Designing a minibinder for ribosomal silencing factor RsfS

The target is RsfS from Clostridia, a protein that keeps bacterial ribosomal subunits from joining.

Target sequence: MTLDPGVLAETAVRAARSKKAYDIVVLNISTSSIMADNFLICTGRSTIHVKSIAEGIIEEIEKEAGLVPRLEGWRQAKWILMDYGSLIVHVFLEEDRKFYNLERLWGDAGKLGLARNE

The site spans a sheet face (Phe39, Trp79, Leu81, Asp83, Ile88), a loop around Thr31, and a largely helical stretch from Asp96 to Trp106. The binder is a helical protein of 94 residues.

Starting sequence: MRELLDNSEKKLKQIAREAKGPQMAVAAWAVLRQLARGSPEFNELYEEALKIVKPDVENPLTPEQEEENKEVEKEAREIIEKALKIIEELKKQL

Predicted complex (target, then binder):
Amino acid sequence: MTLDPGVLAETAVRAARSKKAYDIVVLNISTSSIMADNFLICTGRSTIHVKSIAEGIIEEIEKEAGLVPRLEGWRQAKWILMDYGSLIVHVFLEEDRKFYNLERLWGDAGKLGLARNE
Amino acid sequence: MRELLDNSEKKLKQIAREAKGPQMAVAAWAVLRQLARGSPEFNELYEEALKIVKPDVENPLTPEQEEENKEVEKEAREIIEKALKIIEELKKQL
């Protein structure tokens, strides 16, 4: 009873906050009403901090839901991608986050998370 | 099924129009994974997209990285075009 996509995203947000990640956003990227796919995007101040944030999220989700992610970008830690299926977590250095600007593609309509303004 | 195809088509067209380099690859991949959940016709293309979503691609601050970003963007565009063709064919069956 722990695989609700909304609960998964909330778990990841709490873990990111506990590790002092900043500019945390959750974007709804679903392409149909029966899907519940989200990006979580957040920022760390250094590559060491980016890894610490990712580790915190990995620990908390494994503890709460028993899930482990597919990982990309761990070595450089300028952008770590953690794929949990319905949730994809992006932990960036600020410069790399600004460059990729994934948030633009989903705009205000993508800001599902805690409040929808539609 | 029709909702998934319509919304994915709109988003993929937006991505092709507005995204660049690694951004295009990541965005396309995210849409394709949802398409693949809805139809196995997208499985191979989803796997192609996954191969170009690699955050160990260098930061685009160097000229070398800028050229690599152009190549990733080209590959992402080809994947998007193929996905749009599959969407069109599936819509004919509905």

All structures and binding effects described here come from prediction, and none has been measured. Each mutant is made from, and compared with, the best binder so far, called the working design. Replacements are always in the binder.

1. Q: Pro40 and Glu47, in helix 3, have no lasting target contact. What do Pro40→Lys and Glu47→Lys do? A: The mutant comes out ahead in the prediction and becomes the working design. Neither lysine engages the target, so the benefit may involve helix stability or overall charge.

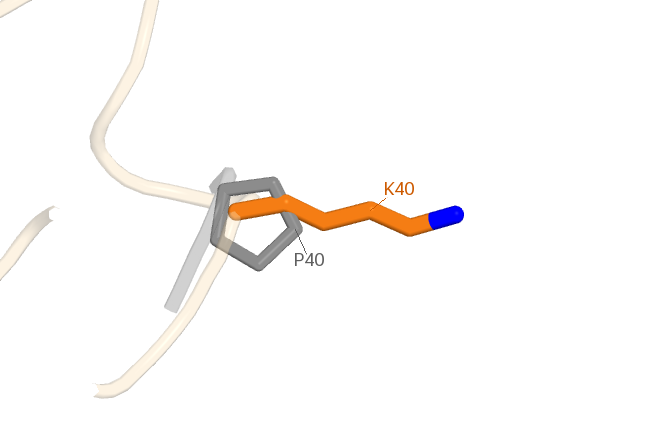
Pro40→Lys, with no target residue near enough to draw; close-ups show old side chains gray, new ones orange and target residues blue. Dashes in these pictures mark polar contacts in a single prediction; only those that persist from model to model count as bonds in the text.

2. Q: Asn7 hydrogen-bonds to the backbone of target Thr31, Lys54 has no steady partner, and Asn59 grazes target Asp96. How do Asn7→Asp, Lys54→Arg and Asn59→His fare? A: Predicted binding is reduced, and they are dropped. His59 bonds to Asp96 and meets target Phe99, but Asp7 loses the backbone bond, plausibly because a carboxylate cannot donate a hydrogen.

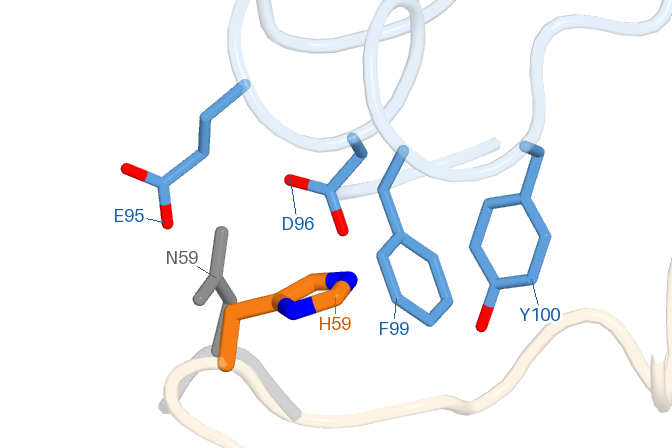
Asn59→His near target Glu95, Asp96, Phe99 and Tyr100.

3. Q: Ala16, Thr62 and Glu66 make no sustained target contact. What follows from Ala16→Leu, Thr62→Ser and Glu66→Lys? A: They are predicted to strengthen binding and are kept. The new residues also stay clear of the target. Contacts elsewhere shift both ways, leaving the gain unexplained.

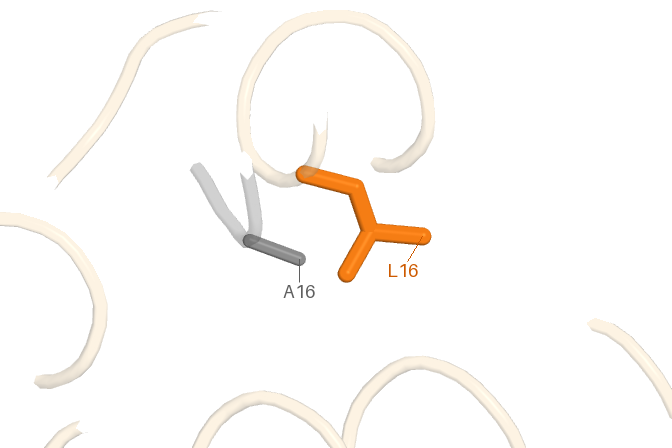
Ala16→Leu, with no target residue near enough to draw.

4. Q: Gln14 bonds to the backbone of target Leu105, Pro55 rests on target Glu72, Trp79 and Leu81, and Glu58 contacts target Gln76 and Lys78. What about Gln14→Phe, Pro55→Asn and Glu58→Leu? A: The mutant scores below the working design in the prediction. Leu58 takes over the patch that Asn55 vacates, while Phe14 only packs against Leu105. Lost hydrogen bonds may contribute, though no replacement is isolated.

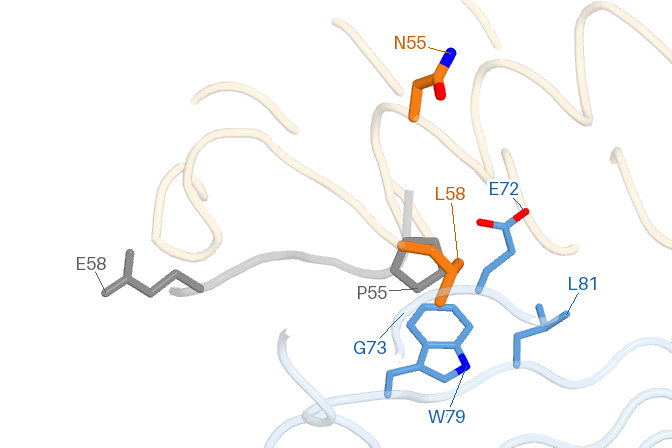
Glu58→Leu and Pro55→Asn near target Glu72, Trp79 and Leu81, with the old binder overlaid on the new pose.

5. Q: Pro55 lies on that same patch, while Phe42 and Gln65 lack steady target partners. What do Phe42→Leu, Pro55→Ala and Gln65→Asn bring? A: Predicted binding is improved, and all three are carried forward. None holds a target contact, but binder Lys54 now reaches target Glu72 and binder Pro22 meets target Phe99. Removing proline may let helix 3 settle differently.

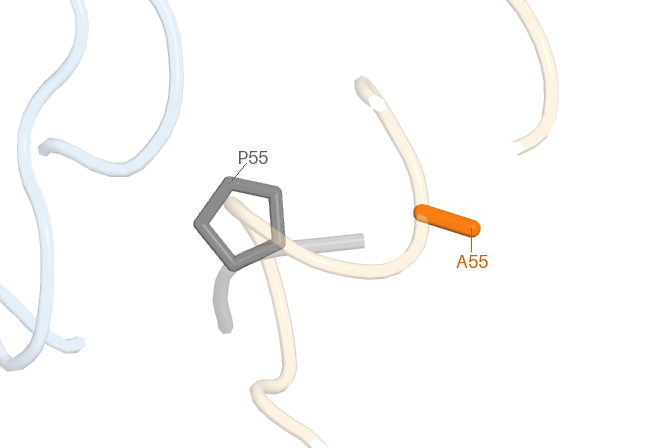
Pro55→Ala, with the old binder overlaid on the new pose and no target residue near enough to draw.

6. Q: Pro22 sits against target Phe99 and Tyr100, Lys54 forms a salt bridge with target Glu72, and Asp56 bonds to Tyr100. How do Pro22→Phe, Lys54→Arg and Asp56→Trp compare? A: The mutant falls far behind in the prediction. Phe22 trades Phe99 for target Trp79, Trp56 still bonds to Tyr100, and Arg54 keeps the bridge but nears target Arg70. Crowding around Tyr100 and charge repulsion are both plausible.

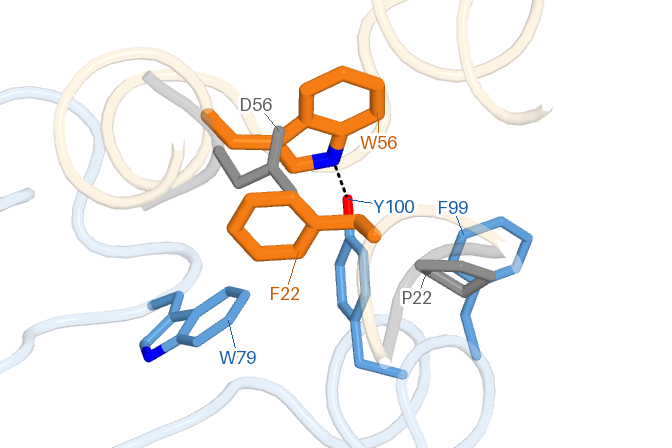
Pro22→Phe and Asp56→Trp near target Trp79, Phe99 and Tyr100.

7. Q: Asp56 and Leu61 both pack against and bond to target Tyr100, and the Glu58 backbone bonds to target Gln76. What results from Asp56→Glu, Glu58→Gln and Leu61→Tyr? A: They are predicted to weaken binding. The hydrogen bonds survive, and Gln58 adds one to target Glu72. However, neither Glu56 nor Tyr61 packs on Tyr100, which suggests a poorer fit around that ring.

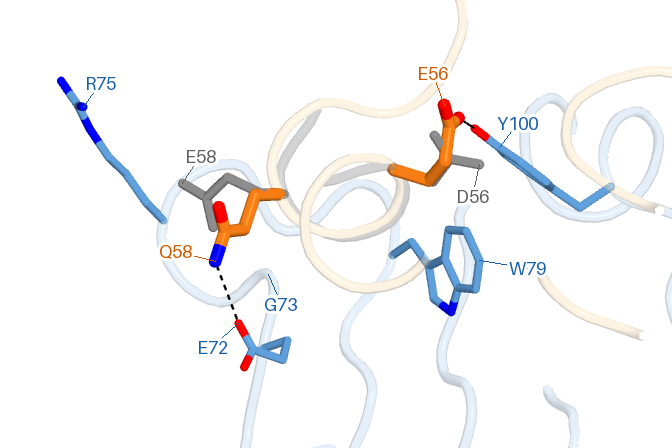
Glu58→Gln and Asp56→Glu near target Glu72, Trp79 and Tyr100.

8. Q: Ser8 brushes target Thr31, Ala30 faces target Phe39 and Trp106, and Glu58 bonds to target Gln76. What do Ser8→Ala, Ala30→Val and Glu58→Asp do? A: Predicted binding is essentially unchanged, so the working design stays. Val30 additionally reaches target Ile29, while Asp58 loses the bond. The hydrophobic patch seems to accept a slightly larger side chain.

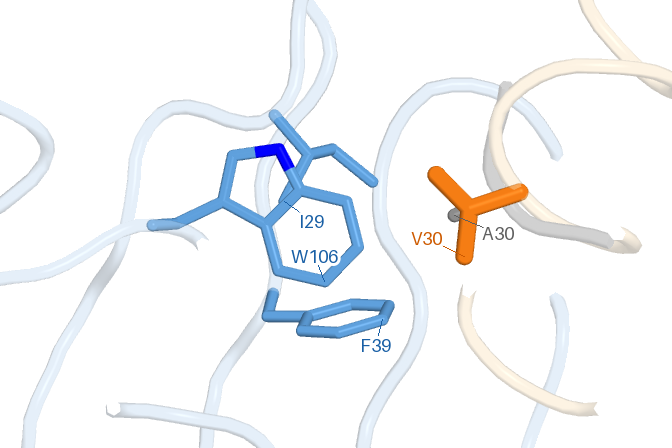
Ala30→Val near target Ile29, Phe39 and Trp106.

9. Q: Glu3 bonds to target Ser33, Gln14 bonds to the backbone of target Leu105, and Pro63 touches target Phe99. How do Glu3→Lys, Gln14→Met and Pro63→Leu fare? A: The prediction is about level. Leu63 keeps Phe99, while Lys3 moves to target Glu118 and Met14 to target Lys111 and Leu112. Helix 1 apparently has alternative ways to meet the target.

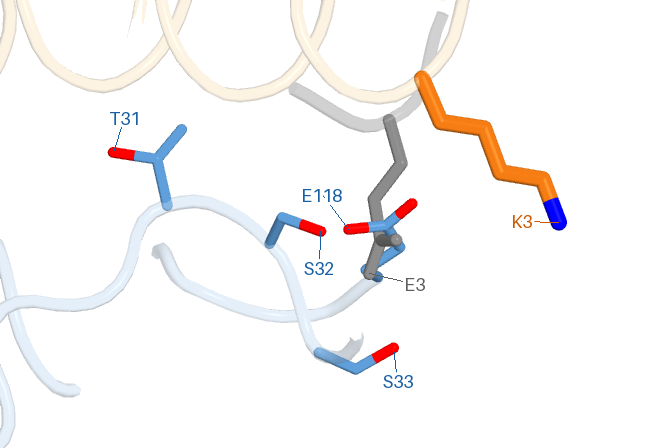
Glu3→Lys with target Thr31, Ser32, Ser33 and Glu118.

10. Q: Asn7 bonds to the backbone of target Thr31, Pro22 touches target Phe99 and Tyr100, and Asp56 bonds to Tyr100. What about Asn7→Gln, Pro22→Ala and Asp56→His? A: This mutant comes out behind in the prediction. Gln7 and His56 lose those bonds, and Ala22 loses Phe99. Since glutamine also fails to make the bond, position 7 may depend on length as well as a donor group.

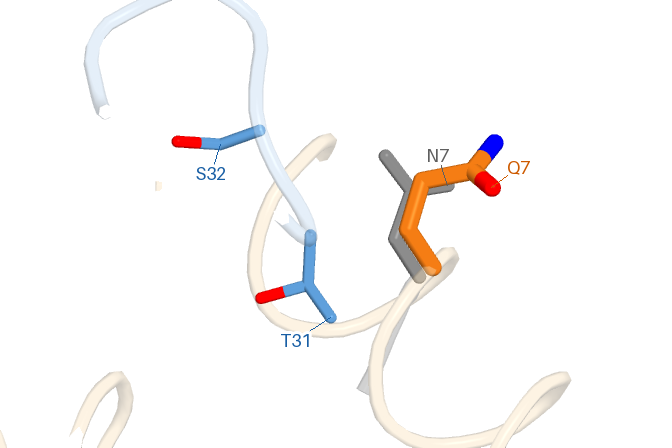
Asn7→Gln near target Thr31 and Ser32.

11. Q: Lys20 skims target Arg104, and Val57 nestles against target Glu72, Trp79 and Leu81. What follows from Lys20→Glu and Val57→Tyr? A: Predicted binding is greatly reduced. Glu20 has no steady partner, and Tyr57 keeps valine's neighbours. The contacts offer no clear cause, though the ring may be too bulky for this spot.

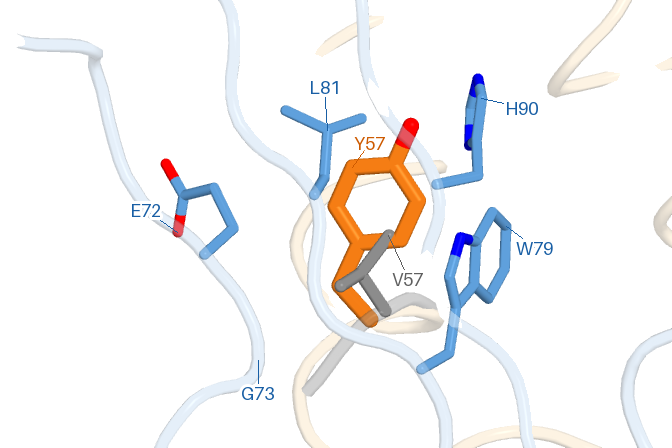
Val57→Tyr near target Glu72, Trp79, Leu81 and His90.

12. Q: Gln34 bonds to target Ile29 and Thr31 beside target Asp37, while Val53 and Asn69 graze target Leu81 and Phe99, respectively. What do Gln34→Glu, Val53→His and Asn69→Glu do? A: The mutant scores far below the working design in the prediction. Glu34 loses the Ile29 backbone bond and puts negative charge near Asp37, a likely penalty. His53, now against target Trp79 and Leu81, may contribute too.

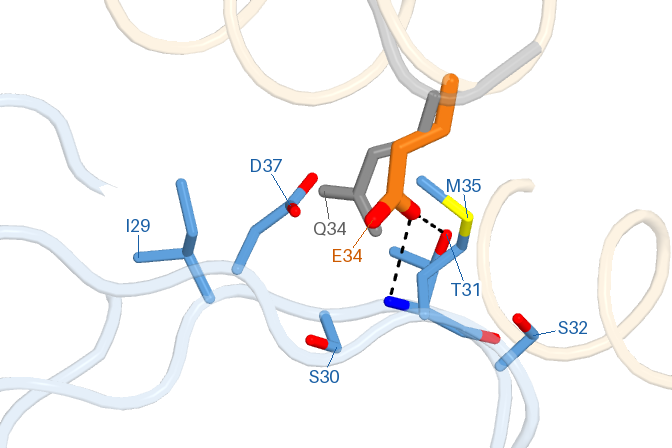
Gln34→Glu near target Ile29, Ser30, Thr31 and Asp37.

13. Q: Glu3 bonds to target Ser33, and Glu58 to target Gln76. How do Glu3→Asn and Glu58→Ser compare? A: Predicted binding hardly moves. Both new residues lose those bonds and only skim the target, suggesting that these peripheral contacts contribute little.

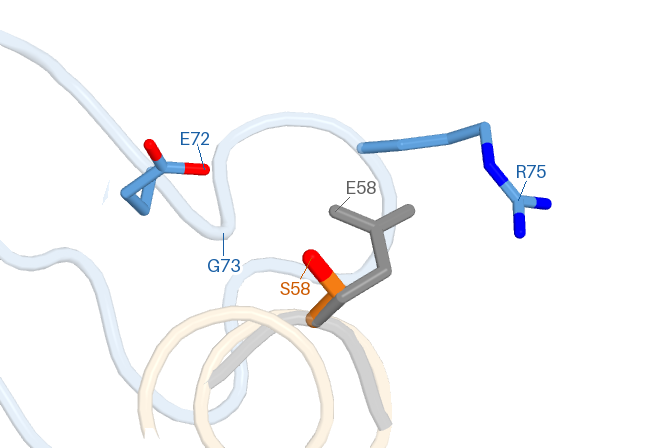
Glu58→Ser near target Glu72, Gly73 and Arg75.

14. Q: Arg33 forms a salt bridge with target Asp83, bonds to the backbone of target Gly85 and lies on target Ile88. Ser62 brushes target Phe99. What results from Arg33→Gln and Ser62→Met? A: The pair is predicted to weaken binding sharply. Met62 makes only glancing contact, and the shorter, neutral Gln33 barely reaches arginine's partners. Losing that charged anchor is the likelier cause.

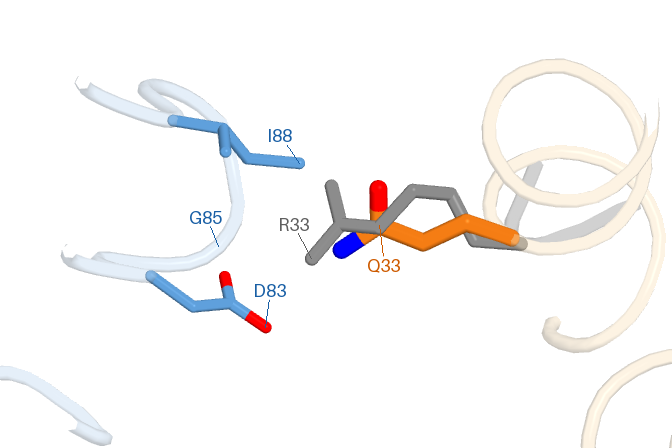
Arg33→Gln near target Asp83, Gly85 and Ile88.

15. Q: Lys11 contacts target Leu105 and Trp106, while the backbones of Glu18 and Leu61 bond to target Arg104 and Tyr100, respectively. What about Lys11→Phe, Glu18→Gln and Leu61→Ser? A: The mutant roughly ties in the prediction. Phe11 disengages, but Gln18 and Ser61 retain their bonds, consistent with backbone bonds needing no particular side chain.

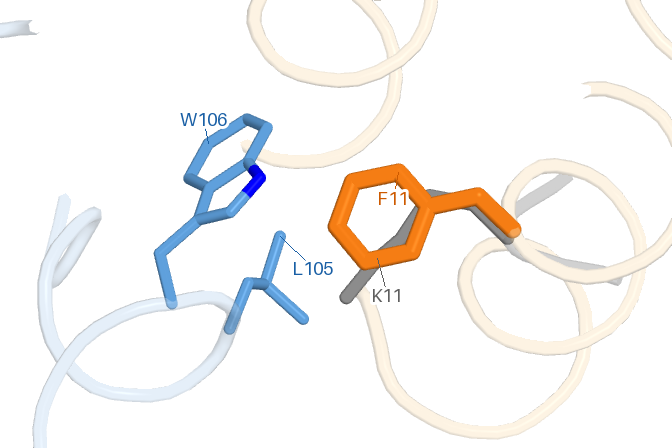
Lys11→Phe with target Leu105 and Trp106.

16. Q: Tyr46 and Ser62 graze target Arg70 and Phe99, respectively, and Glu58 bonds to target Gln76. What do Tyr46→Met, Glu58→His and Ser62→Glu bring? A: No clear change is predicted. His58 bonds to target Glu72 instead, and the others make little or no contact. Position 58 seems to swap polar partners without net benefit.

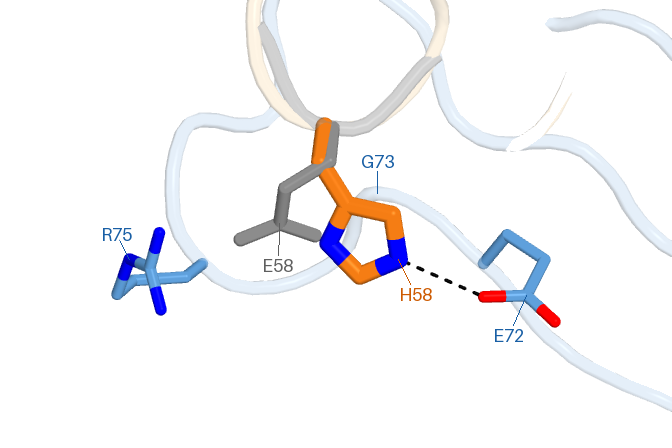
Glu58→His near target Glu72, Gly73 and Arg75.

17. Q: Trp29 covers target Phe39, Leu81 and Ile88, and Arg37 brushes target Met35. How do Trp29→Phe and Arg37→Gln fare? A: Predicted binding is about the same. Phe29 keeps only Ile88, Gln37 disengages, and binder Ala27 meets target Trp106. A smaller aromatic ring apparently suffices.

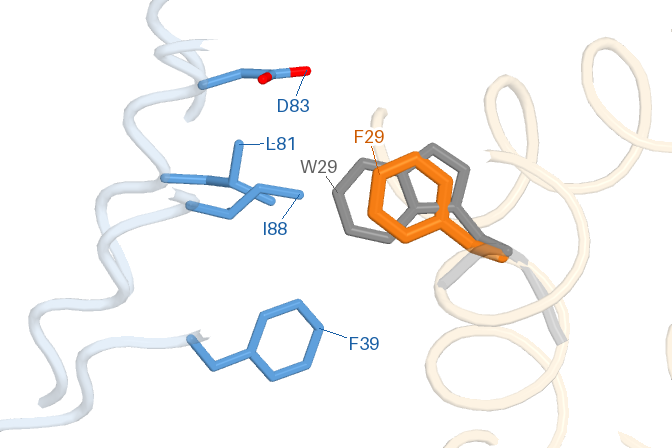
Trp29→Phe near target Phe39, Leu81, Asp83 and Ile88.

The best design is mutant 5, which scores far above the start in the prediction and has a confidently modelled interface. It carries Ala16→Leu, Pro40→Lys, Phe42→Leu, Glu47→Lys, Pro55→Ala, Thr62→Ser, Gln65→Asn and Glu66→Lys.

Final sequence: MRELLDNSEKKLKQILREAKGPQMAVAAWAVLRQLARGSKELNELYKEALKIVKADVENPLSPENKEENKEVEKEAREIIEKALKIIEELKKQL

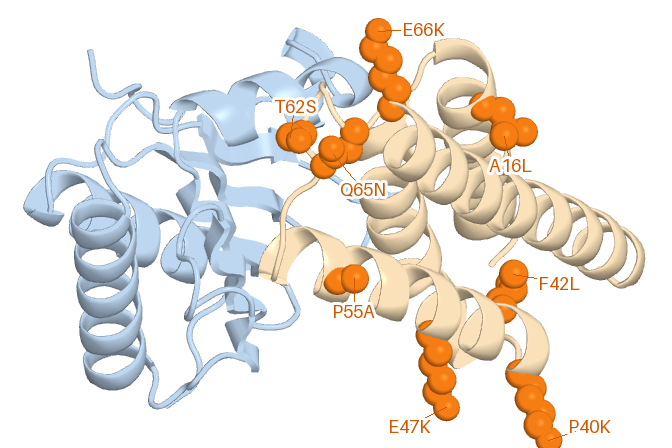
The final complex, with the target pale blue, the binder pale orange and side chains that differ from the start as orange spheres.

What does this target want? Because replacements came in groups, each preference is an inference. The predictions favor an interface centred on binder helix 2: arginine at 33 for target Asp83, a neutral amide at 34 for the Thr31 loop, an aromatic ring at 29 and a small hydrophobic residue at 30. Binder Val26 and Gln23 also contact the target's Tyr100 region, but are untested.

Around this core, the predictions favor keeping binder Asn7 for the target's Thr31 backbone, Pro22 and Asp56 for target Tyr100, Lys54 for target Glu72, and compact Val57 against target Trp79 and Leu81. Binder positions 3, 11 and 58 accept several side chains. The gains come from residues that end up with little or no target contact, so the supporting helices deserve attention.

The predictions argue against negative charge beside target Asp37, against losing the positive charge facing target Asp83, and against large rings at binder positions 22, 56 and 57.